Designing a minibinder against a DUF4296 protein from Fodinibius

The surface our binder covers is largely helical. It offers greasy leucine, isoleucine and valine side chains, with polar and charged groups around them. It belongs to a DUF4296 domain-containing protein from Fodinibius, and the sequence here may be just one domain of that protein.

The target: MKWLSLLIFLLLLSTSSCSENPSKPDQLIKEDKYIDLMVELQLVRSYGETNSLDSLTVDSLTDEIFQKYETTDSVFVQSHNYYQQFPEKQLSRIEKAIERLKMDQVSDTTKQDTTTN

The starting binder, 94 residues long: SENEKNEEKMEELIKELKKEEKEVMKIFKKNNKKKGPVKKGLIEIFEKRFQKVIKAFRFFKNKKKSSIILKAIIPFMRELIKAIKAFKSYLKQN

Modelled complex:
Amino acid sequence: MKWLSLLIFLLLLSTSSCSENPSKPDQLIKEDKYIDLMVELQLVRSYGETNSLDSLTVDSLTDEIFQKYETTDSVFVQSHNYYQQFPEKQLSRIEKAIERLKMDQVSDTTKQDTTTN
Amino acid sequence: SENEKNEEKMEELIKELKKEEKEVMKIFKKNNKKKGPVKKGLIEIFEKRFQKVIKAFRFFKNKKKSSIILKAIIPFMRELIKAIKAFKSYLKQN
């Protein structure tokens, strides 16, 4: 039935929609760890793209990050879905993640002296 | 070069971010007095943080940082676009 298939797809798509009272997941990653995870996950993805790693290798590195933070992909996705429903605060979290990336660049201070305007 | 391609993608995403910000501001202007002081506070904070984030993205673009860092910023720009679209939907519903 085309209608039933369409309704199922719409239900799946609507799971990411905003709600008036967002439900807090049972296992919410604390905001500071969530920001750290966002940074490390994107660095692994960027590293894999730069070095042409296959998807299975990137997935393995990603799993190591989740183990390091004593969490799972499922818990991270649930936490992400919760936090992104507060867009003003999500802007703040993204700003903090960007600052962390800037601190990674500052650790190479000798290179920074020669490359600035 | 790879950094030039990443910078072009960043500029494209900055344009999309500014487009979404303008749409949020249109909704705010349309519904300004009906939404009460809580929503006015949210839009003020949104604008302040939006400008900070745009300035940070232009900093990374202009400093020509390593390709790994430039590539890592792009997903954050996409997540920001998703957050702004969610905020836009919230404003339309309320």

Structures and outcomes alike are computed rather than measured, so every verdict on binding is a prediction drawn from a modeled interface.

The binder meets the target with its second and third helices. Each design makes one mutation in the reference, meaning the best binder so far, and is compared with it. Mutations always name binder residues.

What does K82H do in the third helix? Binding is predicted to stay about the same. Lysine only grazes the target's Q84, and so does histidine. The binder's V53 picks up a contact with the target's I98, but position 82 itself seems too peripheral for this swap to matter. The starting design remains the reference.

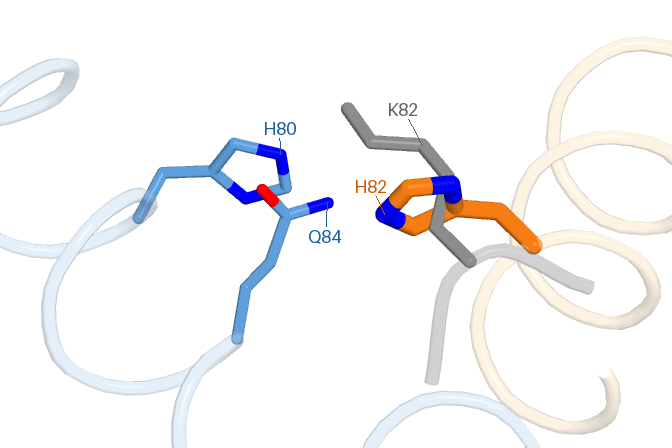
K82H beside the target's H80 and Q84, with the old side chain in gray, the new one in orange and target residues in blue. In every panel, a dashed line is a polar contact in that particular model; the description keeps to bonds found in a majority of the models.

What about I68N, near the start of that helix? Affinity is expected to be essentially unchanged. Isoleucine lies against the target's T50, with a backbone hydrogen bond to S46. Asparagine keeps that bond, adds hydrogen bonds to the target's S46 and the backbone of Y47, and rests on Y47. The T50 contact goes, as does that of the binder's A72 with the target's Q42. The trade appears even, and we keep isoleucine.

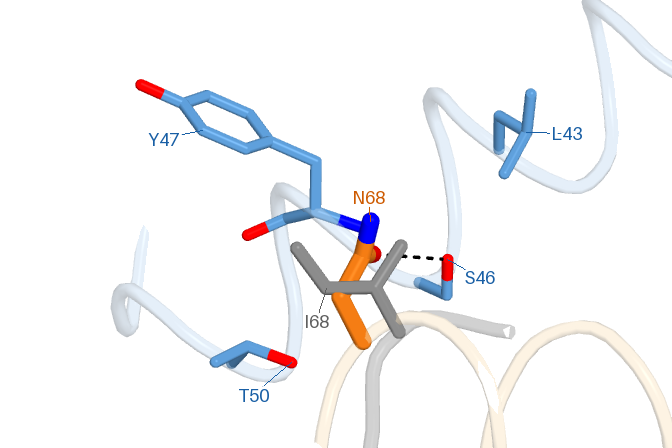
I68N with the target's L43, S46, Y47 and T50.

And I68K at the same position? By the model, this design is far less likely to bind. It cannot be placed reliably on the target, so we have no new contacts to read. Since asparagine is tolerated, polarity alone is an unlikely cause; lysine's length or charge may be the difficulty.

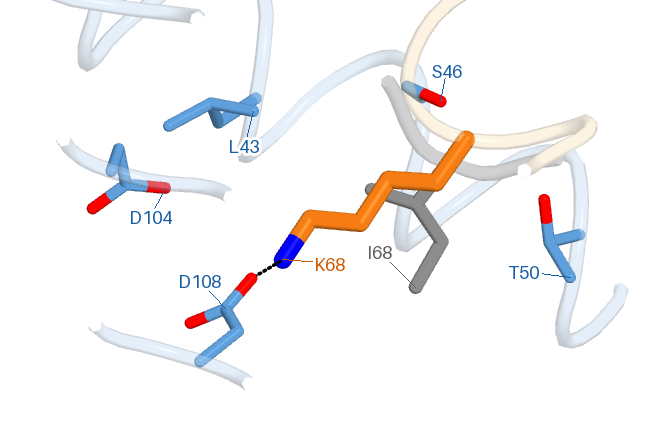
I68K with the target's L43, S46, T50, D104 and D108.

How does R49H fare in the second helix? The prediction shows no real change. Arginine touches the target's L91 and S92 and forms a salt bridge with E95. Histidine touches the same residues and offers E95 a hydrogen bond instead, which apparently serves about as well here. The reference keeps arginine.

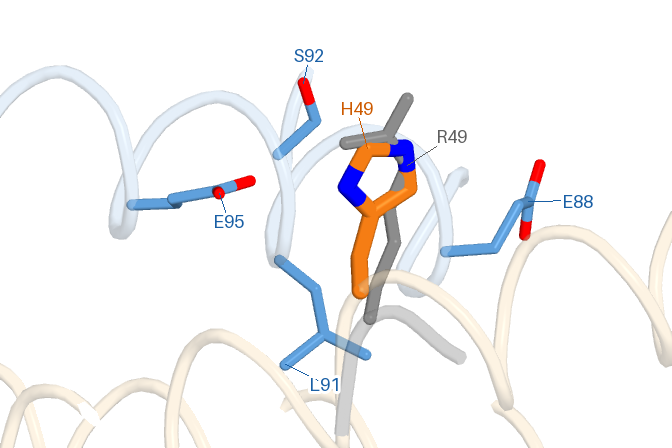
R49H with the target's E88, L91, S92 and E95.

What happens with F46M, a turn earlier in that helix? It is predicted to strengthen binding. Phenylalanine sits against the target's L91, whereas methionine merely brushes E88. Elsewhere, the binder's A72 gains a backbone hydrogen bond to the target's S46. The local contacts do not explain the gain, though a flexible side chain may let the helices settle differently. This design becomes the reference.

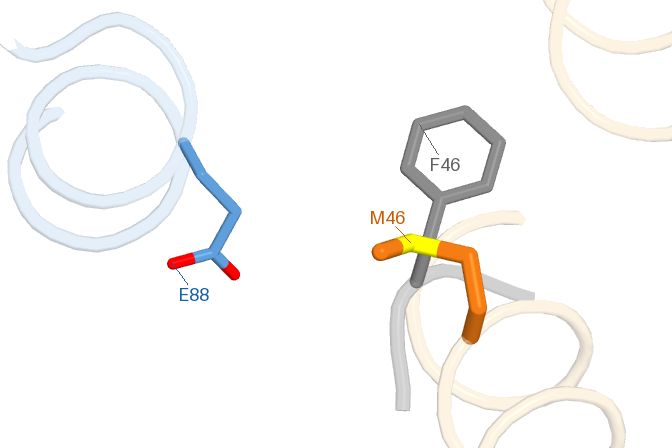
F46M near the target's E88, with the old binder laid onto the new pose.

Does K65F, in the loop between these helices, make a difference? It is expected to leave affinity about where it is. Lysine has no lasting contact with the target. Phenylalanine reaches the target's Q105, and the binder's R49 leans more closely on the target's E95. An added contact need not improve a design, and this mutation is not carried forward.

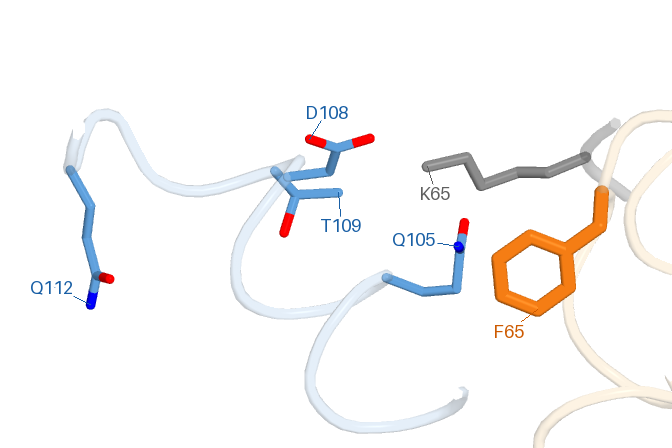
K65F with the target's Q105, D108, T109 and Q112.

What follows from E79K, a charge reversal in the third helix? The design is expected to be a stronger binder. In the current reference, glutamate only skims the target's H80, Q84 and I94. Lysine hydrogen-bonds to the target's Q42 and lies against I94, a job that suits its long hydrocarbon stem. The binder's K71 gains a backbone hydrogen bond to the target's S46, and its Y90 replaces its A86 against the target's P87. Together these changes seem to outweigh the nearby positive charge of the target's R45. E79K joins F46M in the reference.

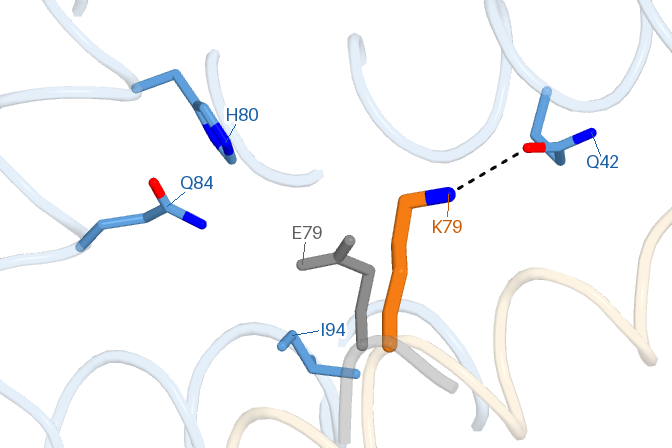
E79K with the target's Q42, H80, Q84 and I94.

What does a little extra bulk do in V53I, in the second helix? The result is a predicted loss. Valine and isoleucine both touch the target's E95. But while the binder's R49 gains contact with the target's L91, its F57 leaves the target's I98 and its Y90 leaves P87. The larger side chain may nudge the helices out of their fit, so valine stays.

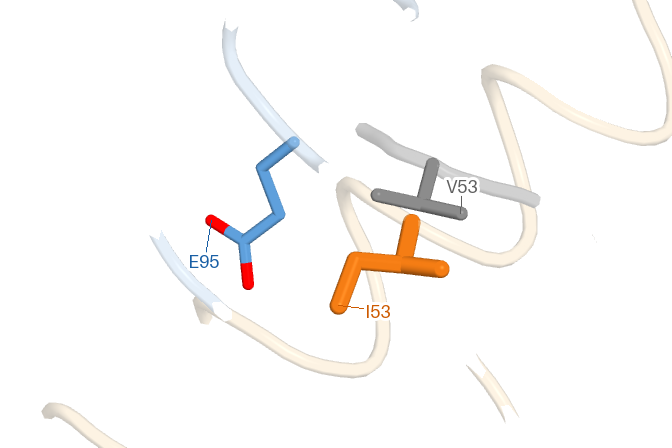
V53I beside the target's E95.

And what of A72V, in the third helix? It is expected to reduce affinity sharply. Alanine sits close enough to make a backbone hydrogen bond with the target's S46, while the valine design yields no trustworthy complex. There may be no room for a branched side chain, and valine is also less comfortable in a helix.

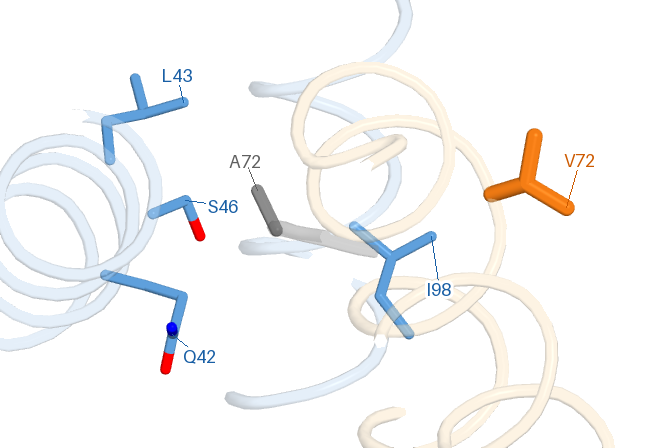
A72V with the target's Q42, L43, S46 and I98, the variant laid onto the earlier design's pose.

Back in the second helix, how does R49N turn out? We get a large predicted loss. In this reference, arginine forms salt bridges with the target's E88 and E95 and lies along E95. With asparagine, the model finds no convincing way to dock. A short, neutral amide probably can neither match the glutamates' charge nor reach them as the longer side chains do.

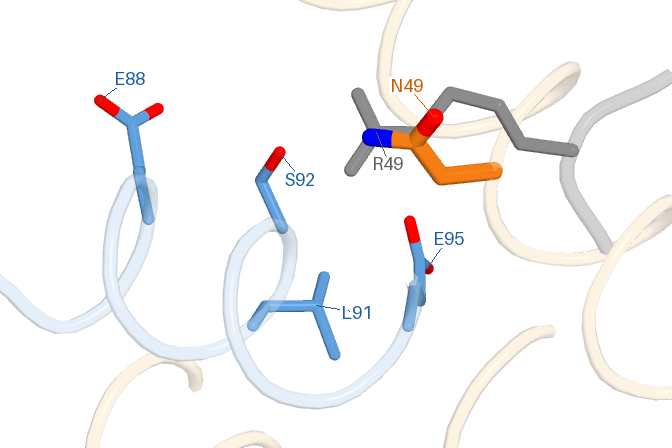
R49N with the target's E88, L91, S92 and E95.

What about Y90H, toward the end of the third helix? This is expected to be a much weaker binder. Tyrosine rests on the target's P87, and histidine hardly reaches it. Aromatic faces pair well with proline rings, and the smaller, more polar histidine probably covers this one poorly.

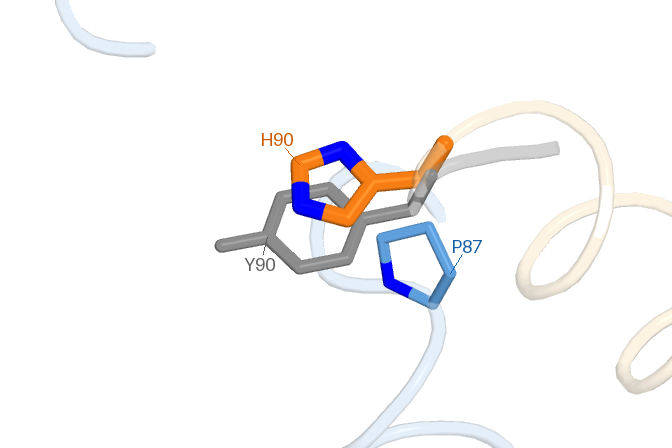
Y90H beside the target's P87.

How does F60H, a similar exchange in the second helix, come out? It is predicted to weaken binding greatly. Phenylalanine covers the target's L101 and K102; histidine retains only K102. The binder also loses the salt bridge from its R49 to the target's E88, and the contacts of its L80 and Y90 with the target's I98 and P87. This suggests that a hydrophobic ring here steadies the wider interface.

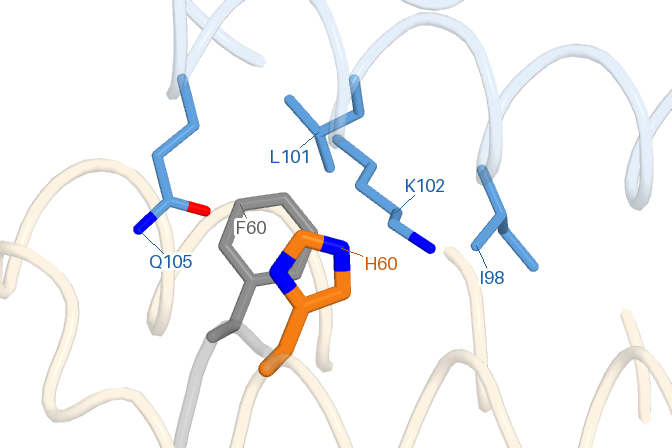
F60H with the target's I98, L101, K102 and Q105.

What if we return to the third helix with Y90Q? By the model, it is less likely to bind, though the drop is milder than with histidine. Glutamine keeps tyrosine's contact with the target's P87, and the binder's A86 joins it. However, the binder's K71, K79 and L80 lose their respective contacts with the target's S46, I94 and I98. Touching the proline seems to help, but tyrosine's broad ring may support the whole helix better.

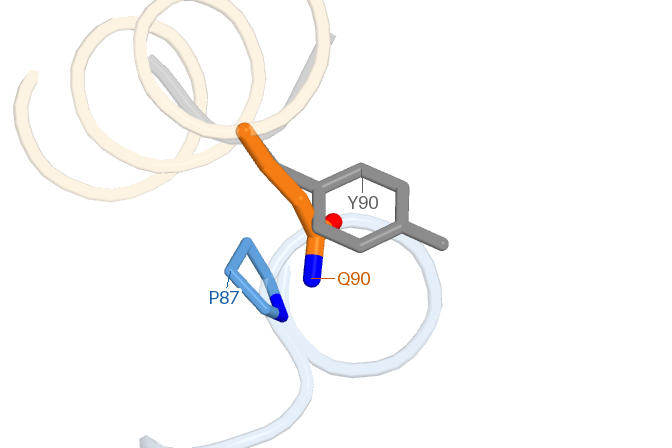
Y90Q beside the target's P87.

What does F59M do in the second helix? It is expected to reduce affinity. Phenylalanine spans the target's K102 and V106, while methionine reaches only K102. The binder's K71 settles against the target's S46, but its L80 and Y90 slip off the target's I98 and P87. Methionine is hydrophobic too, so the ring's breadth is probably what counts. Phenylalanine stays.

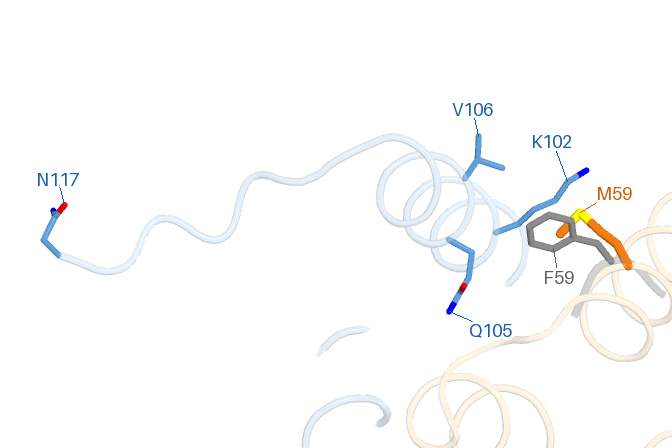
F59M with the target's K102, Q105, V106 and N117.

And R49L, which makes that position hydrophobic? The model finds it far less likely to bind. Leucine touches the target's L91 and E95 but cannot replace arginine's salt bridges. The binder's K79, L80 and Y90 also lose the target's I94, I98 and P87. Taken with histidine and asparagine, this suggests a need for a polar group that reaches the target's E95, although histidine is tested in an earlier reference.

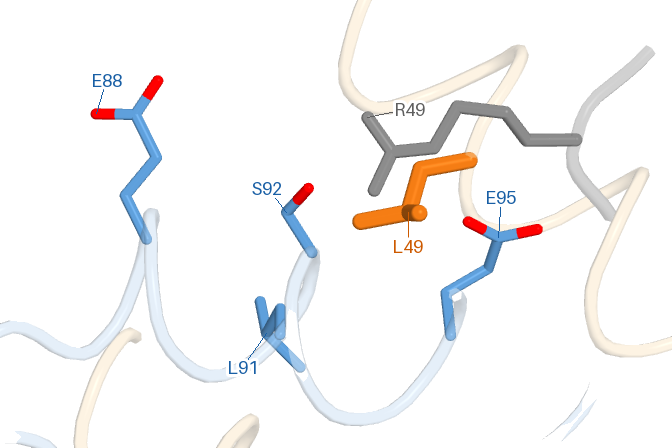
R49L with the target's E88, L91, S92 and E95.

What comes of M46K, in the same helix? A steep loss is predicted. Methionine has only a glancing contact with the target's E88, and we might imagine lysine pairing with that acid, yet no dependable complex emerges. The contacts do not say why. Both phenylalanine and methionine allow docking, so hydrophobic character here may support the binder's own fold.

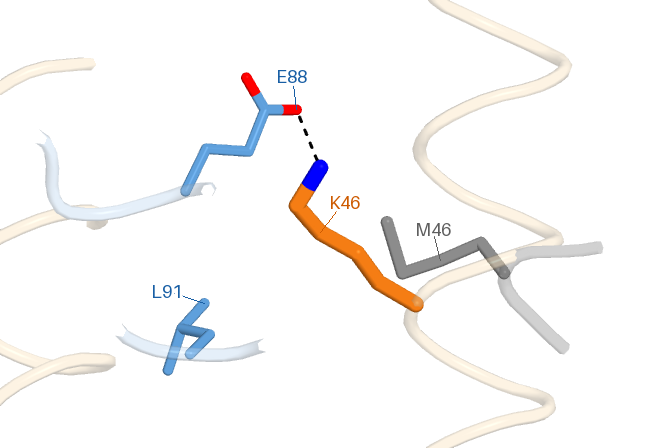
M46K with the target's E88 and L91.

What does A56I do, further along the second helix? It is expected to enhance affinity. Alanine scarcely reaches the target's I98 and K102, whereas isoleucine fits against I98, E99 and K102, apparently filling an empty space. The binder's K52 gains a salt bridge to the target's E99, and its F59 and S67 engage the target's Q105, the serine by a hydrogen bond. The backbone hydrogen bonds from the binder's K71 and A72 to the target's S46 are lost. This design becomes the reference.

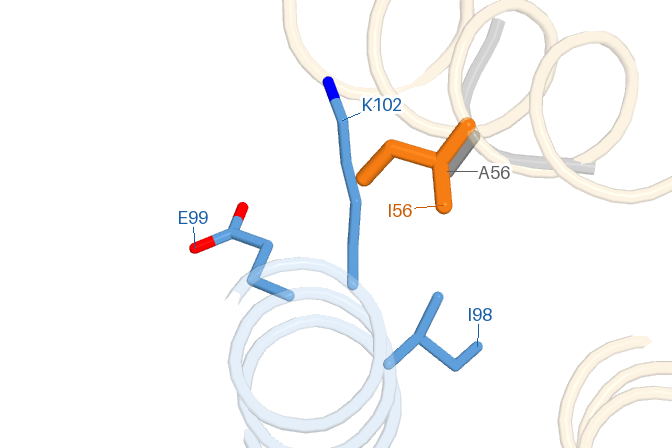
A56I with the target's I98, E99 and K102.

The best design overall therefore carries F46M, E79K and A56I. It is expected to be a much stronger binder than the starting design, and its interface is modeled with confidence.

Its sequence: SENEKNEEKMEELIKELKKEEKEVMKIFKKNNKKKGPVKKGLIEIMEKRFQKVIKIFRFFKNKKKSSIILKAIIPFMRKLIKAIKAFKSYLKQN

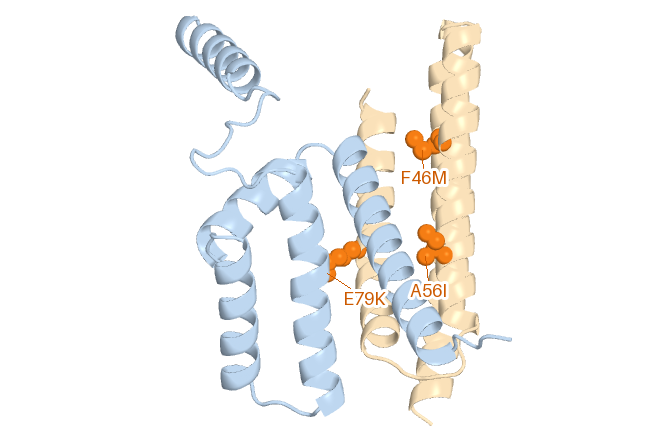
The whole final complex, with the target in pale blue, the binder in pale orange and the side chains that differ from the start as orange spheres.

So what does this target want from a binder? The predictions favor hydrophobic cover along the target's L91, I94, I98 and L101. The binder's F57, I69, I73, F76, L80, A83 and I84 supply much of it, with F76 also reaching the target's M38 and V39, though none of these is tested by mutation. Among the tested binder positions, the predictions favor isoleucine at 56, phenylalanine at 59 and 60 around the target's K102, and tyrosine at 90 over the target's P87.

At the margins, they favor a binder side chain at 49 that can bond to the target's E95, such as arginine, along with lysine at 79 and methionine at 46. Binder positions 65 and 82 tolerate the swaps tried, and 68 accepts isoleucine or asparagine. They argue against extra bulk at binder positions 53 and 72, lysine at 46 or 68, asparagine or leucine at 49, and giving up the large rings at 59, 60 and 90.